The target is a helix-turn-helix transcriptional regulator from Rhizobiaceae.

Target sequence: MTLTMDIEYFIAWRKRQGLTQEQLAEKILVSLPTVKKWERKARKLPPYIGFLMACVEKGIEPVGKDAMIRVDD

Starting minibinder: SPQFEIFKRLSDRQLQVLLNMIAEVRQNIDVSDDILGFMMLYVGSNLANGESMDKEEAFKAVEKEFKGLSEEEKERIRKLVDALAEVVEEVQ

Modelled complex:
């Protein structure tokens, strides 16, 4: 079962947060190309993207820079 | 977005502990993003409603949602369920 989020909702949300694609990538510890692929629909949003969005809104960041959240192709 | 709204109801501590758990799971337990996403929503819903998590019920919920799991995948999912139950207990 795939959890899905409307990509247009995601883009609008990112812009409402005042974040560039690069700033968002830094906050959720993914690469800039990954965010670009999501927004141009070259890669599906991860099923837990809503959780990451909630963390961003509250200013909650992953512990440690080495704790990269891996996005599956 | 239903999943986004559920996670927004969690406390800062609950979100932080779950975020740290995802990082640990991704390093140590080879499960698909779909299974991880399902389990995150399962845990998030229980936490948002003040409900406890039963390991056996959680594992059965995964089996009901995902068909055709190998015995190796089930073993990895059991480890995931165990880790999430510890997190829920910690932040409950």
């Amino acid at each position: 079962m795939t959890l899905t989020m409307d990509i247009e909702y995601f883009i609008a949300w990112r812009k409402r947060q005042g974040l560039t694609q690069e700033q968002l990538a830094e906050k959720i510890l993914v690469s800039l190309p990954t965010v670009k692929k999501w927004e141009r629909k070259a890669r599906k949003l991860p099923p837990y993207i809503g959780f990451l969005m909630a963390c961003v809104e509250k200013g909650i960041e992953p512990v440690g820079k080495d704790a990269m959240i891996r996005v599956d192709d | 977005s239903p999943q986004f709204e559920i996670f927004k109801r969690l406390s800062d501590r609950q979100l932080q502990v779950l975020l740290n758990m995802i990082a640990e799971v991704r390093q140590n337990i080879d499960v698909s993003d779909d299974i991880l996403g399902f389990m995150m929503l399962y845990v998030g819903s229980n936490l948002a409603n003040g409900e406890s998590m039963d390991k056996e019920e959680a594992f059965k919920a995964v089996e009901k949602e995902f068909k055709g799991l190998s015995e190796e995948e089930k073993e990895r999912i059991r480890k995931l369920v165990d880790a999430l139950a510890e997190v829920v207990e910690e932040v409950q």

Every structure and outcome below is a computational prediction, and none has been measured in the lab.

## Trial 1: L18V

L18V shortens Leu18, which sits in the binder's second helix and rests against target Phe51. With this swap, the binder is predicted to be weaker than the starting design, which remains the incumbent.

Val18 still reaches Phe51, but binder Leu15 loses touch with target Cys55, and binder Gln16 with target Ile60. The shorter, branched side chain may unsettle packing along the helix.

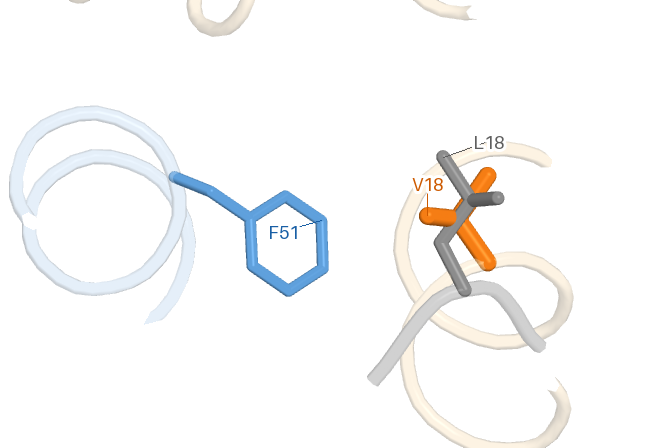
L18V beside target Phe51, with the old side chain in gray, the new one in orange and the target in blue. The close-ups each come from a single predicted structure, whose polar contacts are dashed; a bond that most other predictions lack is treated as absent in the text.

## Trial 2: F7L

F7L removes an aromatic ring from helix 1, where Phe7 lies against target Gly50 and Phe51. Predicted affinity falls relative to the incumbent.

Leu7 keeps both neighbors, though binder Ala23 and Arg26 lose their contacts with target Ala67 and Arg70. A broad ring probably covers this patch better than leucine can.

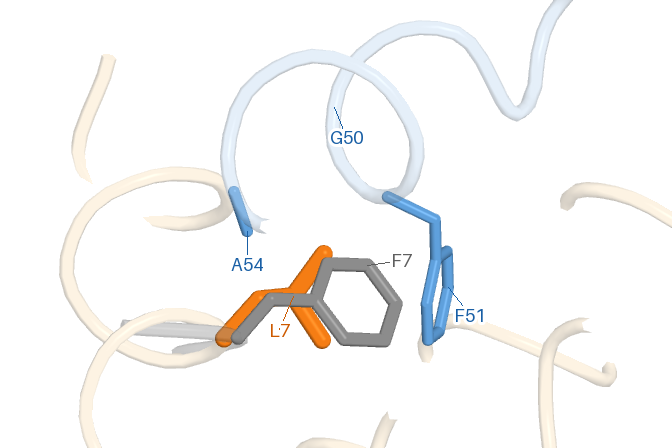
F7L with target Gly50, Phe51 and Ala54.

## Trial 3: R26L

R26L replaces Arg26 in helix 2, which hydrogen bonds to the backbone of target Arg70. The computed affinity shows no real departure from the incumbent.

Leu26 settles against target Ile69, while binder Ala23 parts from target Ala67. The new hydrophobic contact may roughly offset the losses, and the swap is not kept.

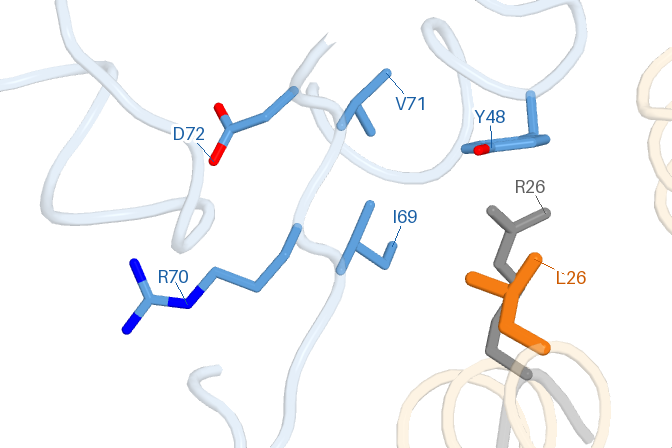
R26L near target Tyr48, Ile69, Arg70 and Val71.

## Trial 4: I22F

I22F puts a ring in place of Ile22, a helix 2 residue that touches target Phe51. Here the swap raises predicted binding sharply, and the variant becomes the incumbent.

Phe22 spans target Tyr48, Phe51 and Leu52. Elsewhere, binder Leu19 reaches target Cys55, and binder Asp33 gains a hydrogen bond to Tyr48. The larger, flat side chain seems to fill a hydrophobic space that isoleucine leaves partly empty.

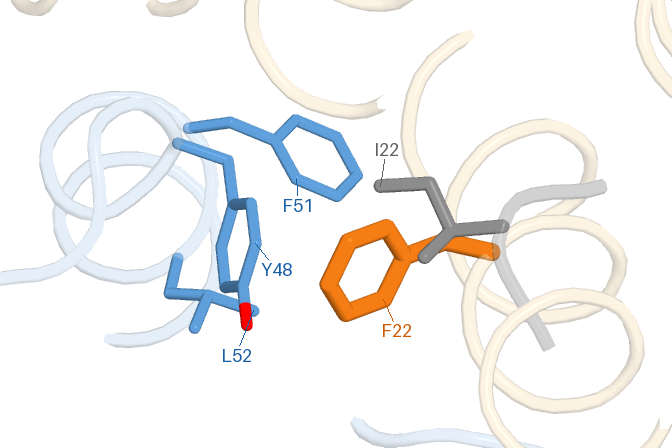
I22F with target Tyr48, Phe51 and Leu52.

## Trial 5: Q16W and R26I

Q16W and R26I both alter helix 2. Gln16 leans on target Ile60 and hydrogen bonds to the backbone of target Glu61. In this incumbent, Arg26 touches target Val71 and bonds to the backbone of target Ile28 and Leu29. The pair is likely a major setback.

The variant cannot be placed reliably on the target, so there are no new contacts to read. Tryptophan may be too bulky for glutamine's spot, but neither swap is tested alone.

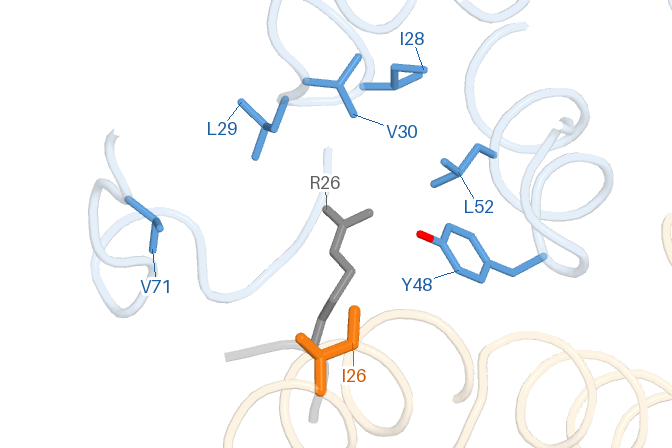
R26I near target Ile28, Leu29, Tyr48 and Val71.

## Trial 6: L15F and L41P

L15F enlarges Leu15, which nestles from helix 2 among target Phe51, Cys55, Lys58 and Ile60. L41P changes a helix 3 leucine that has no lasting contact with the target. Together, the substitutions greatly reduce predicted affinity.

No trustworthy bound arrangement emerges. Phenylalanine could crowd a snug site, and proline could break helix 3, so either might be responsible.

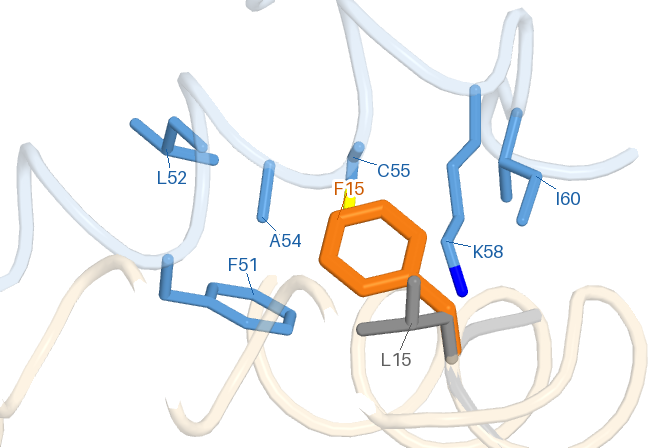
L15F, laid onto the incumbent's pose, among target Phe51, Cys55, Lys58 and Ile60.

## Trial 7: Q27R

Q27R adds a positive charge to helix 2, where Gln27 only grazes target Met68 and Ile69. Carrying it, the binder is expected to bind about as well as the incumbent.

Arg27 forms a salt bridge with target Asp66. Such pairs often yield little at the edge of an interface, where water competes for both charges, and that may apply here. Gln27 stays.

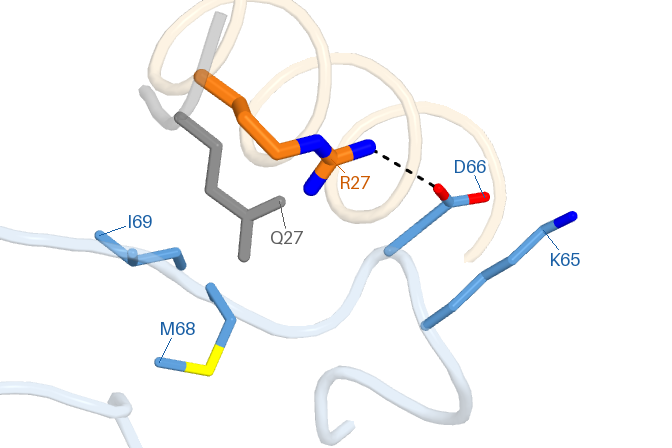
Q27R with target Lys65, Asp66, Met68 and Ile69.

## Trial 8: R26L

R26L returns, now alongside Phe22, removing the arginine that contacts target Ile28, Leu29 and Val71. Modelled affinity roughly matches the incumbent's.

Leu26 again finds target Ile69, and binder Asn20 loses a hydrogen bond to the backbone of target Val63. Arginine appears replaceable in both backgrounds, but the swap is not carried forward.

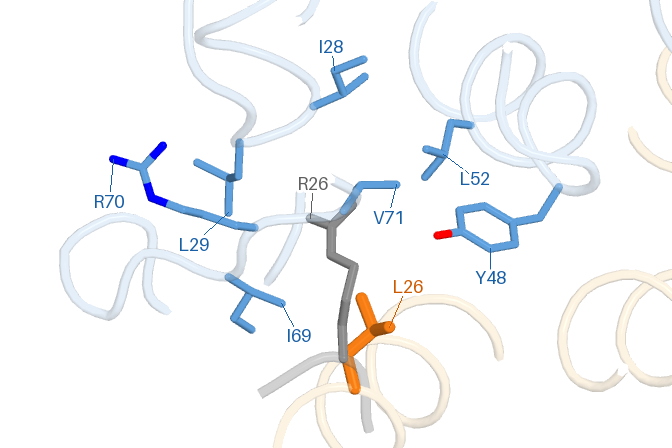
R26L among target Ile28, Leu29, Ile69 and Val71.

## Trial 9: F7R and Q16R

F7R replaces the ring lying against target Phe51, while Q16R replaces the glutamine beside target Ile60 and Glu61. The affinity prediction is a steep decline from the incumbent.

Where this variant sits on the target is uncertain. Since even leucine falls short at position 7, a charge on that hydrophobic patch is a plausible cause. Losing Gln16 could matter too, and the effects cannot be separated.

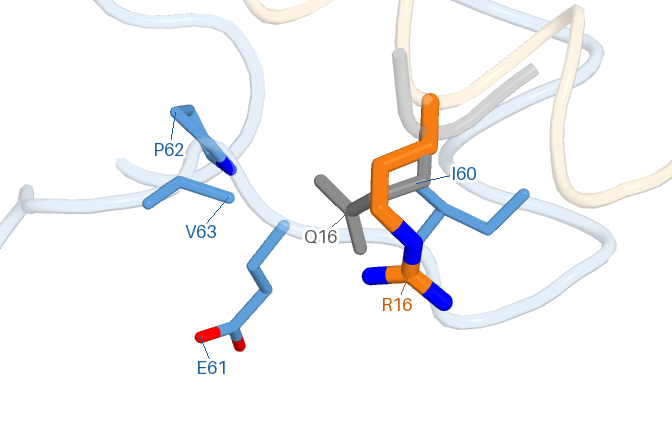
Q16R beside target Ile60, Glu61, Pro62 and Val63.

## Trial 10: R26K and Q27R

R26K and Q27R change neighbors in helix 2. Arg26 contacts target Ile28, Leu29 and Val71, and Gln27 brushes target Met68 and Ile69. Here the swaps keep predicted binding steady.

Lys26 hydrogen bonds to target Tyr48, while Arg27 finds no consistent partner. The absence of its earlier salt bridge fits the idea that this interaction is marginal. The incumbent is unchanged.

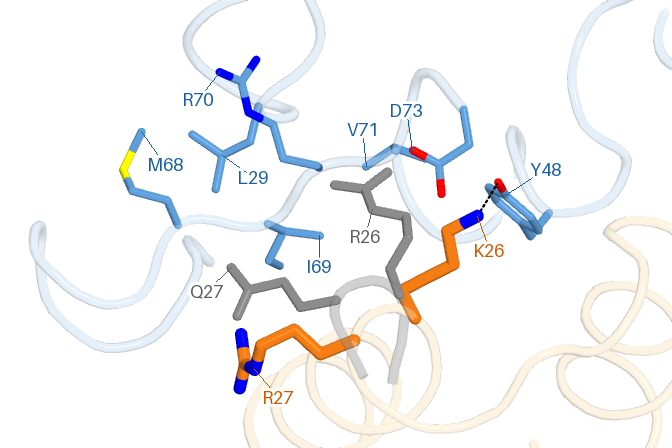
R26K and Q27R near target Tyr48, Met68, Ile69 and Val71.

## Trial 11: Q3F

Q3F replaces Gln3 in helix 1, which hydrogen bonds to the backbone of target Pro47. The swap is likely a wash.

Phe3 cannot make that bond, but it lies against target Pro47 and Tyr48. Nonpolar contact apparently compensates for the polar one without surpassing it, and Gln3 is retained.

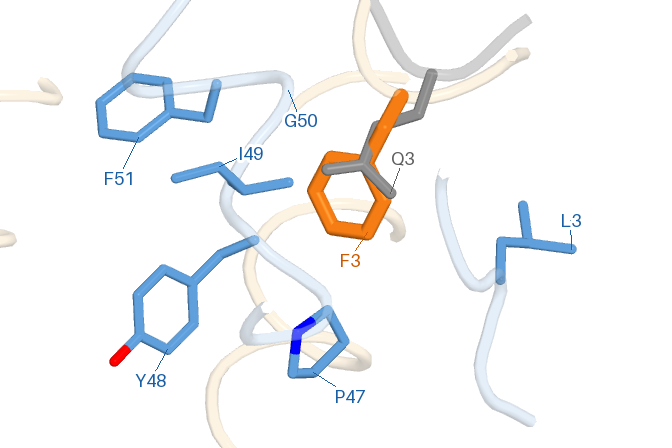
Q3F with target Leu3, Pro47, Tyr48 and Gly50.

## Trial 12: F22Y

F22Y adds a hydroxyl to the ring that sits among target Tyr48, Phe51 and Leu52. The substitution reduces computed affinity for the target.

Tyr22 touches the same residues, so the contacts alone do not explain the drop. One possibility is that the hydroxyl must shed water without finding a hydrogen bond partner in return.

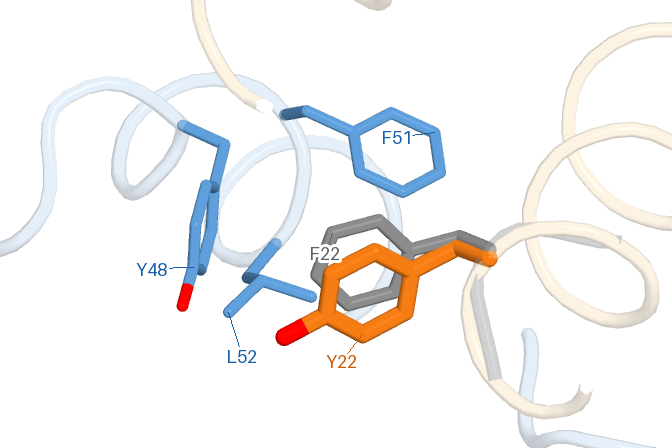
F22Y with target Tyr48, Phe51 and Leu52.

## Trial 13: F4L and R26K

F4L shrinks Phe4 in helix 1, which touches target Tyr9, Trp13, Gly50, Met53, Ala54 and Glu57. R26K replaces the arginine next to target Ile28, Leu29 and Val71. Carrying both, the binder is predicted to be stronger, and it takes over as the incumbent.

Leu4 keeps to target Tyr9, Met53 and Ala54. Lys26 meets target Ile69 and bonds to the backbone of Arg70. Binder Ser1, Gln3 and Lys8 also gain contacts, with target Tyr9, Phe51 and Glu57 respectively. A smaller residue at position 4 may let helix 1 seat better, but neither swap is tested alone, so the credit belongs to the pair.

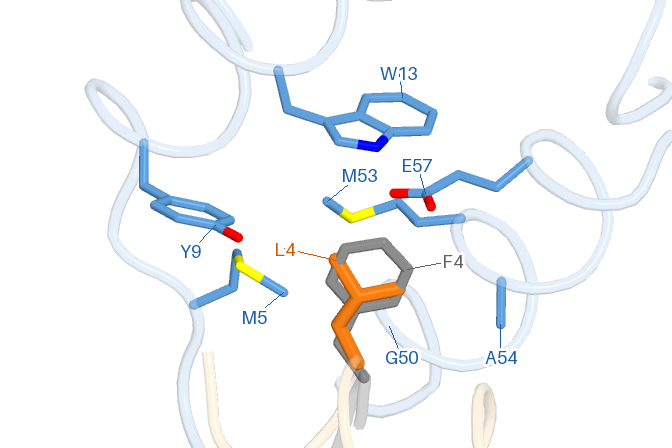
F4L among target Tyr9, Trp13, Met53, Ala54 and Glu57.

## Trial 14: F38Y

F38Y adds a hydroxyl to Phe38 in helix 3, which touches target Met1. Predicted affinity is about level with the incumbent's.

Tyr38 keeps that contact. Near the end of the target chain, the hydroxyl can perhaps stay in water at little cost. The swap is not adopted.

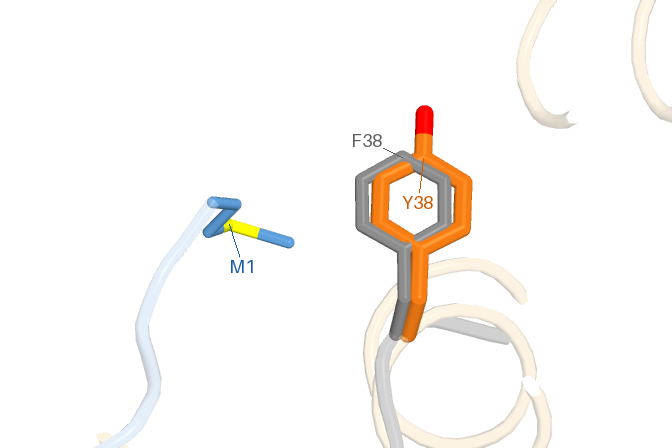
F38Y beside target Met1.

## Trial 15: I6V and F22R

I6V trims a helix 1 residue that only skims target Leu3. F22R replaces the ring now surrounded by target Tyr48, Phe51, Leu52 and Ile69. Computed affinity shows a large decline from the incumbent.

Val6 makes no persistent contact. Arg22 hydrogen bonds to Tyr48 and still touches Leu52, but gives up Phe51 and Ile69, and binder Asp33 loses its bond to Tyr48. Given tyrosine's result at position 22, a charge in this hydrophobic site is the likelier cause, although I6V may contribute.

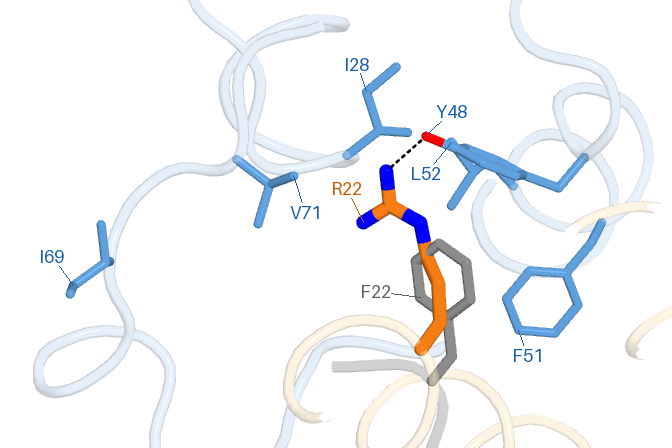
F22R among target Tyr48, Phe51, Leu52 and Ile69.

## Trial 16: L19D

L19D puts an acid in the middle of helix 2, where Leu19 contacts target Phe51, Cys55, Ile60, Glu61 and Pro62. Here the swap lowers predicted binding severely.

Asp19 stays against Phe51, Ile60 and Pro62 but loses Cys55 and Glu61. Burying a negative charge among nonpolar side chains probably carries a heavy cost.

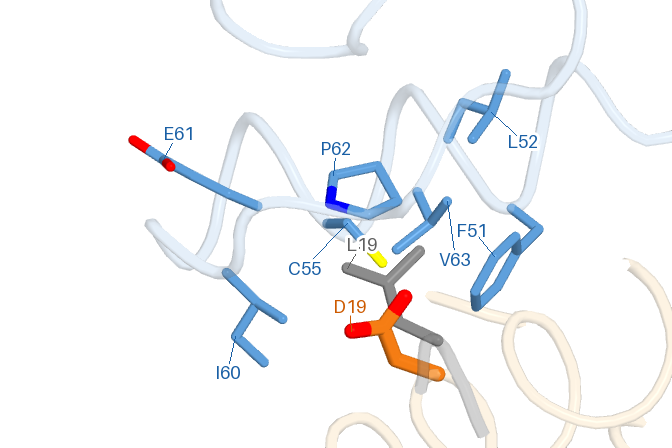
L19D among target Phe51, Cys55, Ile60, Glu61 and Pro62.

## What the target wants

The best design carries F4L, I22F and R26K, and it is predicted to bind far better than the start.

Final sequence: SPQLEIFKRLSDRQLQVLLNMFAEVKQNIDVSDDILGFMMLYVGSNLANGESMDKEEAFKAVEKEFKGLSEEEKERIRKLVDALAEVVEEVQ

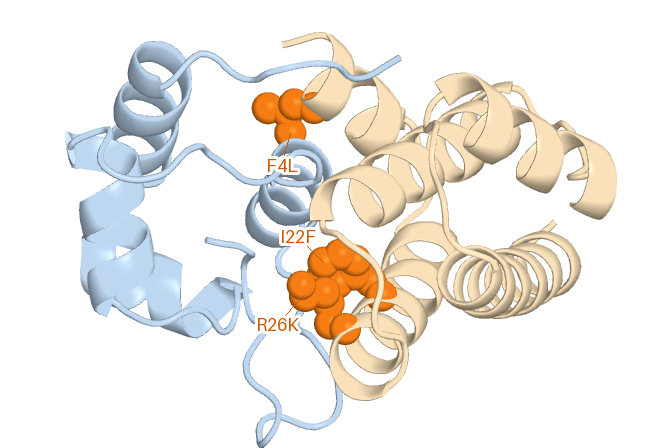
The final complex, with the target in pale blue, the binder in pale orange and the side chains changed by F4L, I22F and R26K as orange spheres.

The predictions favor a hydrophobic face built around target Phe51. Binder position 22 does best with phenylalanine, which reaches target Tyr48 and Leu52 as well and outranks both isoleucine and tyrosine. Around it, the binder fares better with phenylalanine than leucine at 7, with leucine than valine at 18, and far better with leucine than aspartate at 19. Binder Leu4 and Lys26 are favored as a pair.

The margins look more forgiving. Binder positions 3, 26, 27 and 38 each accept a single swap with little predicted effect, even when it brings a new contact.

Above all, the predictions argue against adding charge or polarity to the hydrophobic center. They also suggest keeping binder Leu15 and Gln16 and leaving proline out of helix 3, though those cautions rest only on paired swaps.